# A minibinder against the ribonuclease P protein of Rippkaea orientalis

A phenylalanine on a short helix marks this site on the protein component of Rippkaea orientalis ribonuclease P, with a proline and a tyrosine nearby and arginines and lysines around the edges. The structures and binding effects described here, however plausible, were computed and not measured.

Target sequence: MGLPKLNRLKSPREFQAVYQRGQRYQSDRLVLRVLWITDKTSNPAPTQFGIAISQKVSKKAVVRNRLKRQIKGAIRVLLPFIAPGAKIVISVRGNVSECQYEHFLRELKKLLIKAKIIYGHTREYFL

Starting binder, 65 residues: DEEERIERMYDIMSDIYEEGYKVEPDGNNIFVIVDSLEKAREVYDKYGSQSTEDIRIIIVLEEEQ

Backbone model:
Amino acid sequence: MGLPKLNRLKSPREFQAVYQRGQRYQSDRLVLRVLWITDKTSNPAPTQFGIAISQKVSKKAVVRNRLKRQIKGAIRVLLPFIAPGAKIVISVRGNVSECQYEHFLRELKKLLIKAKIIYGHTREYFL
Amino acid sequence: DEEERIERMYDIMSDIYEEGYKVEPDGNNIFVIVDSLEKAREVYDKYGSQSTEDIRIIIVLEEEQ
Repeated sequence: MGLPKLNRLKSPREFQAVYQRGQRYQSDRLVLRVLWITDKTSNPAPTQFGIAISQKVSKKAVVRNRLKRQIKGAIRVLLPFIAPGAKIVISVRGNVSECQYEHFLRELKKLLIKAKIIYGHTREYFL
Repeated sequence: DEEERIERMYDIMSDIYEEGYKVEPDGNNIFVIVDSLEKAREVYDKYGSQSTEDIRIIIVLEEEQ
């Protein structure tokens, strides 16, 4: 199951913009690039995600698609907490061949908090 | 399907960007802009086999003016 359409990057040009101008955050296995949309409206659009997995991770599309599904699953769990107004590209780094969904969820949550995409509270929610 | 094609474009673009090349998407094309024949050869050797009917990788040689 993919992300809701409103939460997907719409085009390769939007992907390019995030790569060129986005702020980079990284963990052991994930890289986030975050571009805040500087817009004067008080009602910003839902945050949009794109996922890119290097062929250095695997040349097999079925493997890369499986990893994308795991990352999309993590995003879906976190969506209720995600602030609007950003465009985000997620990629992987390091050795992810043994990674499972729980590793991606944990690292993605940490990076989204660091990038201030998830509103921090004194309480932590388990997902 | 169209979403899968776009995601494959993201994979390809990210690899090319991470190697330091200038990338310009346009429709189904990924233009890789290089300033020498040596770099053009590198891009061809690394990514030429990933060019397909529905995602075309096109090398553009532009010399500095």

That phenylalanine is target F15. The binder met the site mainly through its first helix and the strand after it. Each mutant was made from the best design so far and compared with it, and all replacements were in the binder.

## The first helix and the target's P12 patch

A quick pass on M9F+P25L predicted much weaker binding. Binder M9 had rested on target P12, while binder P25 had touched target P12, R13 and Q16 and hydrogen bonded to R13 through its backbone. No reliable pose emerged. Larger side chains may have crowded this patch, though neither replacement was tested alone.

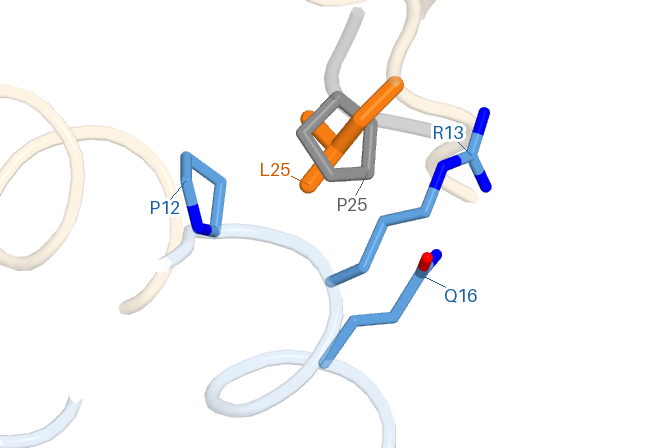
P25L beside target P12, R13 and Q16, with the old side chain gray, the new one orange and target residues blue. Here and below, any dashes link polar atoms that lie close in one sampled model; the text goes by what most predictions agree on, which may be fewer bonds.

With E3K+Y10M, the predicted association deteriorated sharply, leaving no credible complex. Binder E3 had formed salt bridges with target R8 and K72. Binder Y10 had lain against target S11, P12, F15 and G50, hydrogen bonding to the S11 backbone. Lysine would face like charges and methionine lacks the flat ring, so either could have contributed.

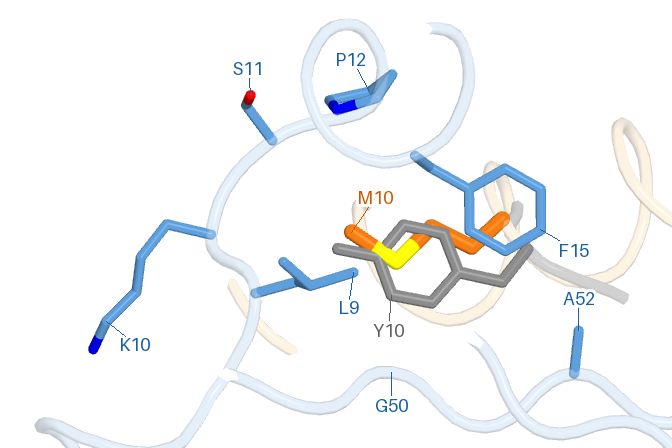
Y10M among target residues including S11, P12, F15 and G50.

The D11S+D15R mutant was expected to bind far less readily and could not be placed with confidence. Binder D11 had paired with target R64 and K68 and hydrogen bonded to the I53 backbone; binder D15 had hydrogen bonded to target S54 and the Q55 backbone. Removing two acids and adding an arginine probably suited this basic surface poorly.

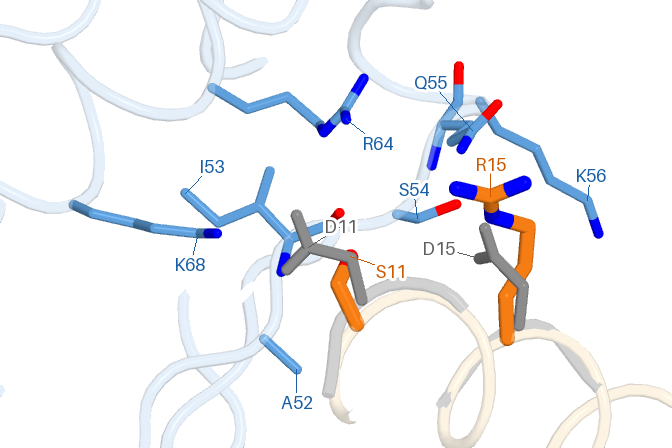
D11S+D15R laid onto the earlier design's pose, near target I53, S54, Q55, R64 and K68.

For Y10F, the computed verdict was an equivalent binder, and the replacement was not kept. Phenylalanine gave up the hydrogen bond to target S11 and the contact with P12, but still touched S11, F15 and G50 and reached L9. The tyrosine hydroxyl therefore seemed dispensable when the ring remained.

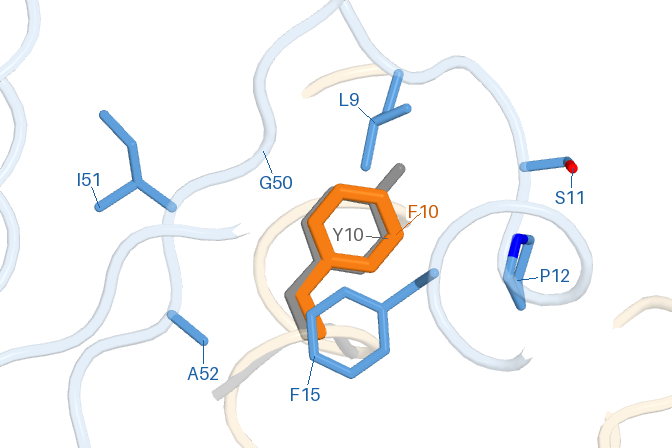
Y10F near target L9, S11, P12, F15 and G50.

A look at E7K+Y10W suggested a severe loss of predicted binding, with no dependable pose. Binder E7 had made a salt bridge with target K72 and had contacted K68, partly through a backbone hydrogen bond. Charge reversal could have repelled both lysines, and tryptophan may have been too large for the space beside target F15.

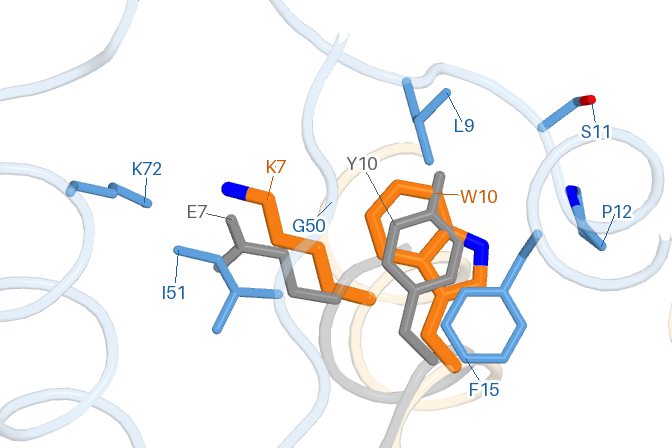
Y10W+E7K with target residues including P12, F15, G50 and K72.

Under D11E+M13E, the modelled association fell away steeply, and the pose was unresolved. Glutamate kept the charge of binder D11 but lengthened it, perhaps disturbing the hydrogen bond to target I53. Binder M13 had packed against target F15 and Q16, where a carboxylate would be costly to bury.

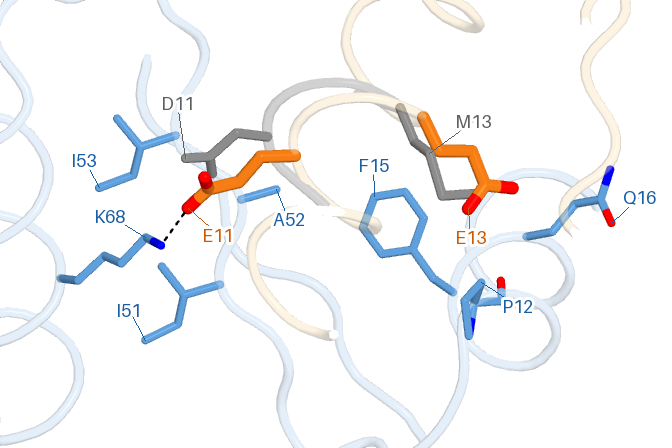
D11E+M13E near target F15, Q16, I53 and K68.

E3S+Y10H was also predicted to bind far less readily, again without a trustworthy pose. Serine could not reproduce the salt bridges from binder E3 to target R8 and K72, and histidine offered target F15 a smaller, more polar ring. Their separate effects remained unknown.

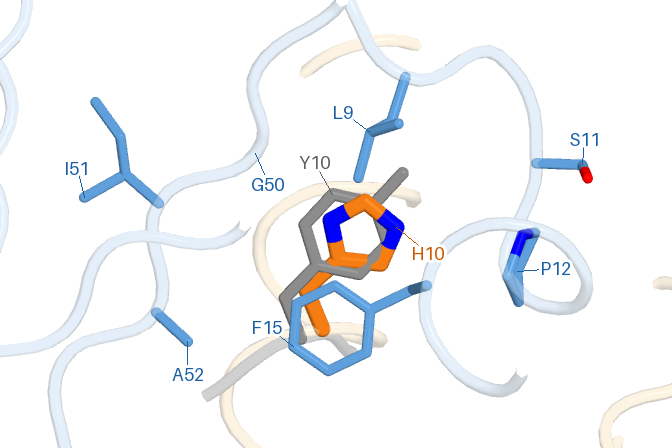
Y10H beside target S11, P12, F15 and G50.

## The strand and the far half of the helix

The verdict on V23I was unchanged predicted binding, so the starting design stayed. Both residues hydrogen bonded to target Q16 through the binder backbone, which presumably left the side chain little to do. Nearby, binder Y17 gained a hydrogen bond to Q16 as E24 lost one, and binder E18 picked up target Y19.

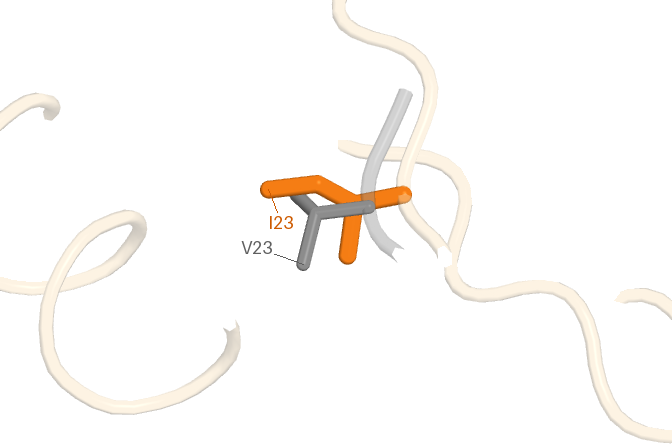
V23I, with no target residue close enough to be drawn.

A quick pass on Y17M pointed to stronger predicted binding, and this became the best design so far. Tyrosine had packed on target Y19 and Q20, whereas methionine lay against F15 and Y19. A flexible, nonpolar chain may have fitted better between the two rings. Binder E18 also gained a hydrogen bond to target Y19, while binder E24 lost its bond to Q16.

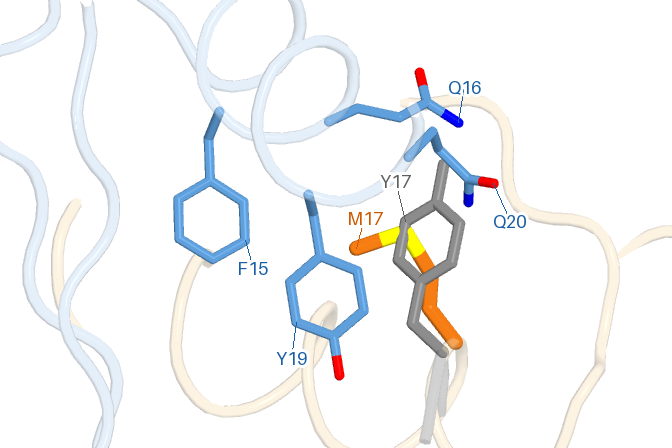
Y17M with target F15, Q16, Y19 and Q20.

With D15E, the computed association deteriorated. Glutamate kept the hydrogen bond to the target Q55 backbone but lost both the packing and the hydrogen bond with S54. The salt bridge from binder D11 to target R64 and the hydrogen bond from binder Q50 to target Q55 also disappeared. Since the charge was unchanged, this loop appeared to need aspartate's shorter reach.

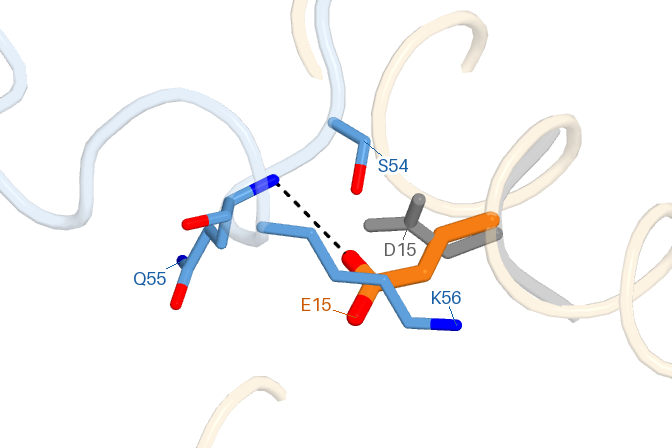
D15E beside target S54, Q55 and K56.

The M13S+E19D mutant was expected to bind much less readily and yielded no convincing pose. Binder M13 had by then been covering target P12 and F15, and binder E19 had formed a salt bridge with target K56. Shortening both may have exposed the nonpolar patch and drawn the acid out of range.

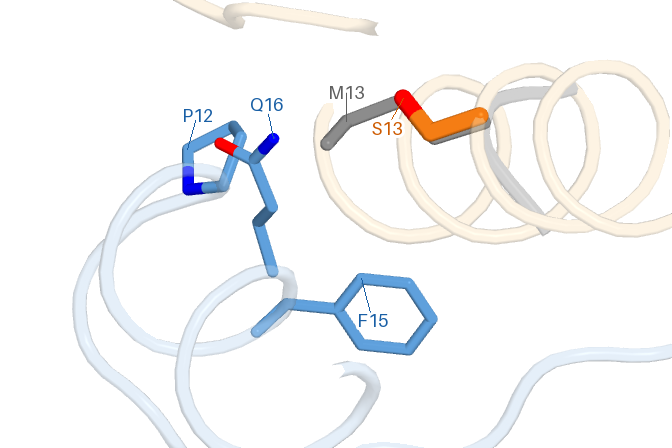
M13S near target P12, F15 and Q16.

S14T+P25A was judged an impaired binder in the predictions. Threonine touched target Y19 where serine had touched F15. Alanine retained target P12 but lost proline's contacts with R13 and Q16, including the backbone hydrogen bond. Binder M17 also left target F15, and binder E18 lost Y19 and its salt bridge with target R33, suggesting a wider loosening.

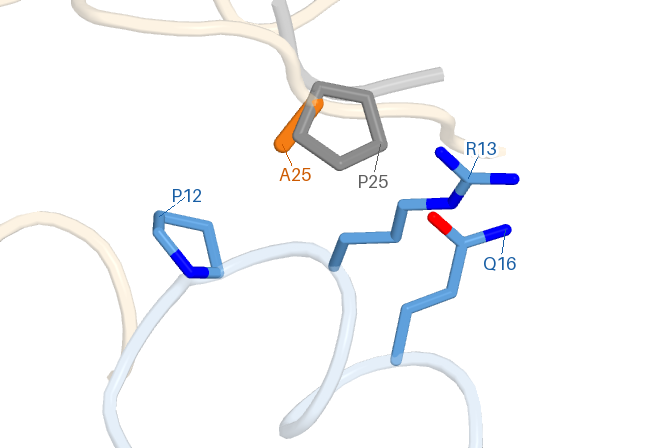
P25A with target P12, R13 and Q16.

## Around target Y19, S54 and the helix face

A look at S14L+E18D indicated a gain in predicted binding, and both replacements were carried forward. In place of serine's contact with target F15, leucine spanned Y19, A52, I53 and S54. Aspartate kept the hydrogen bond to target Y19 but gave up the salt bridge with R33. The broader nonpolar packing could explain the gain, although leucine was never tested alone.

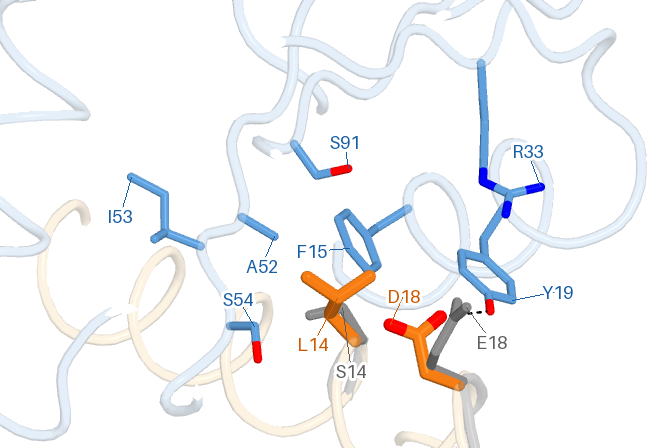
S14L+E18D among target residues including Y19, R33, A52, I53 and S54.

With V23I+E24D, the modelled association improved, giving a new best design so far. Isoleucine preserved the backbone hydrogen bond to target Q16. Binder E24 had only grazed Q16, but D24 formed a salt bridge with target R13. Binder D18 added a backbone hydrogen bond to target Y19, and binder P25 regained Q16. V23I had been neutral in the starting design, which pointed to the aspartate without proving it responsible.

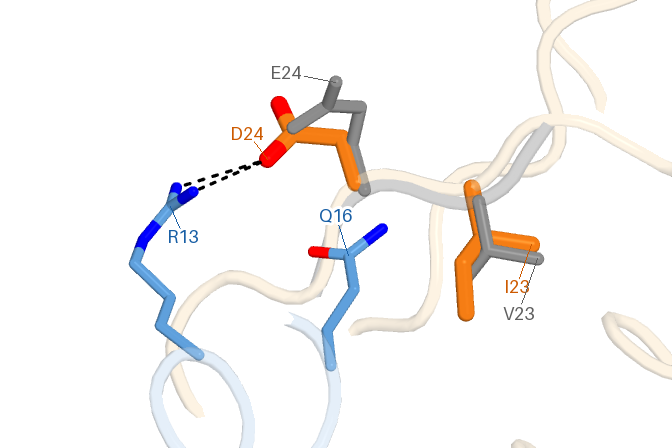
V23I+E24D near target R13 and Q16.

The reversal M17Y left the binder predicted to bind far less readily. Tyrosine touched target F15, Q16 and Y19 just as methionine had, and even added a hydrogen bond to Q16, while binder D18 lost its backbone hydrogen bond to Y19. These contacts did not explain so large a drop, but its direction agreed with the earlier preference for methionine.

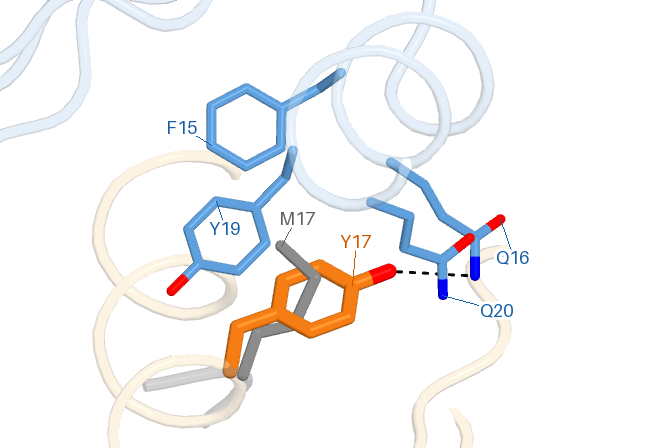
M17Y beside target F15, Q16, Y19 and Q20.

For D15E+D18E, the computed verdict was an impaired binder. Binder E15 made only glancing contact with target S54 and Q55, losing both hydrogen bonds. Binder E18 packed on target Y19 without either of the hydrogen bonds that D18 had made, and binder E7 lost target K68. D15E had been unfavorable alone, so the share of D18E was uncertain.

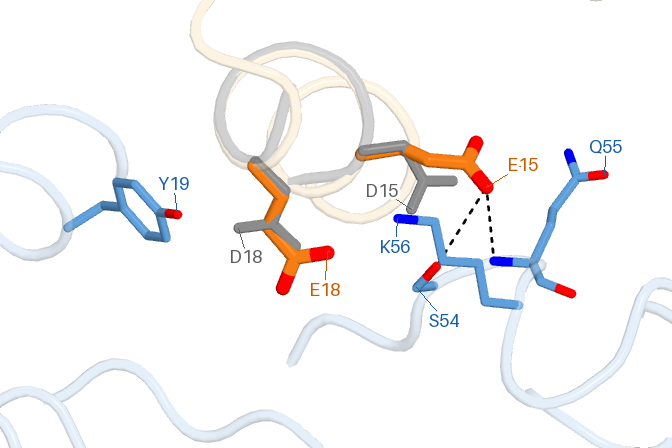
D15E+D18E with target Y19, S54, Q55 and K56.

A quick pass on L14F+D15E predicted weaker binding. Phenylalanine kept target Y19, A52 and S54 and added F15 and S91, but lost I53. Glutamate again held only the target Q55 backbone. Binder D11 stopped packing on target I53, and binder E7 lost K68. The ring may have shifted the helix, though D15E could have accounted for the decline.

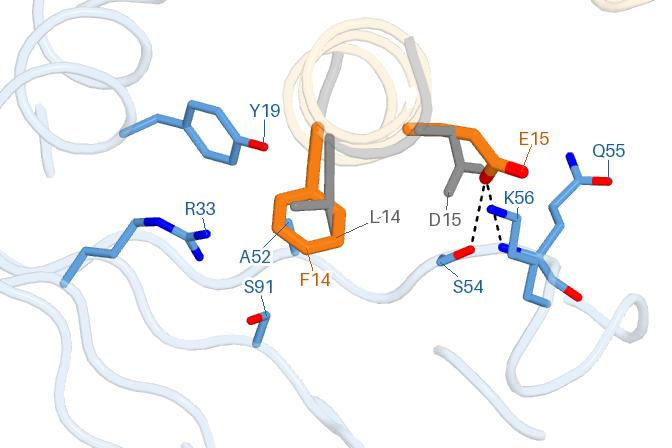
L14F+D15E among target residues including Y19, A52, S54, Q55 and S91.

With M9Q+Y10N, the predicted association deteriorated. Glutamine still rested on target P12, but asparagine touched only F15, losing S11, P12 and the hydrogen bond to the S11 backbone. Reduced cover of this patch was the likely cost. A pose survived without a ring at binder position 10, hinting that the accompanying E3 and E7 replacements had mattered in the earlier mutants that lost theirs.

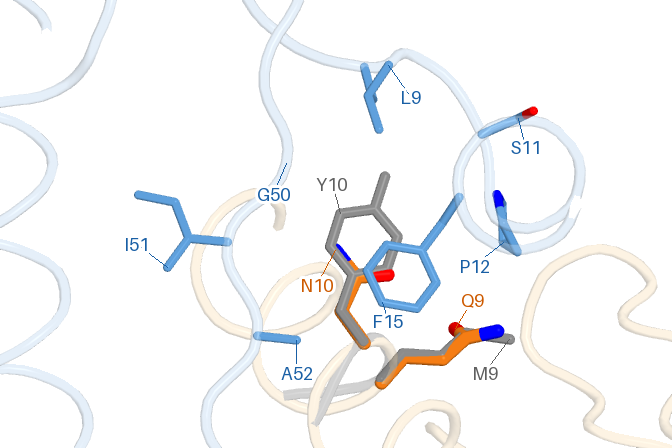
Y10N+M9Q near target S11, P12, F15 and G50.

## What the target wants

The best design overall carried S14L+Y17M+E18D+V23I+E24D. It had a confidently modelled interface and was predicted to bind far better than the starting design.

Final sequence: DEEERIERMYDIMLDIMDEGYKIDPDGNNIFVIVDSLEKAREVYDKYGSQSTEDIRIIIVLEEEQ

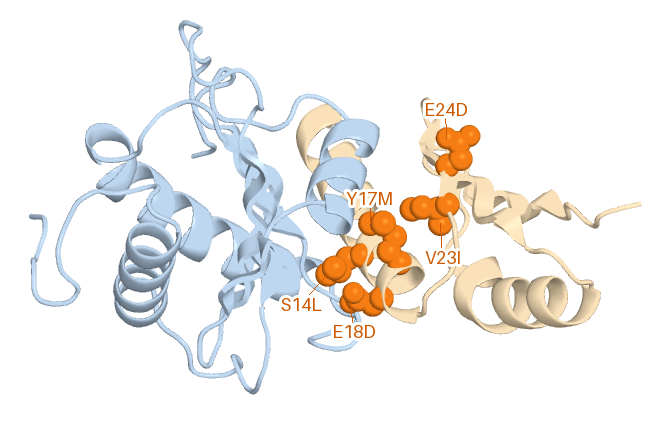
The whole final complex, with the target pale blue, the binder pale orange and side chains that differ from the start as orange spheres.

The predictions favored a nonpolar stripe along the binder's first helix, covering target P12, F15, Y19 and A52. Binder position 10 took tyrosine or phenylalanine equally well, and position 17 preferred methionine to tyrosine. Methionine at 9 and 13, leucine at 14 and proline at 25 completed the favored packing, although their evidence came from paired replacements.

Around that stripe, the predictions favored acids. Binder E3, E7, D11, E19 and D24 paired with target R8, K72, R64/K68, K56 and R13, respectively. Length mattered most clearly at binder position 15, where aspartate held target S54 and Q55, and binder D18 hydrogen bonded to target Y19. Position 23 bound through its backbone and accepted valine or isoleucine.

The changes to avoid, by these predictions, were glutamate at binder position 15 and tyrosine at 17. Mutants that removed or reversed the acids at 3, 7 or 11, put polar residues at 13, or replaced P25 also fared poorly, though each carried a second replacement.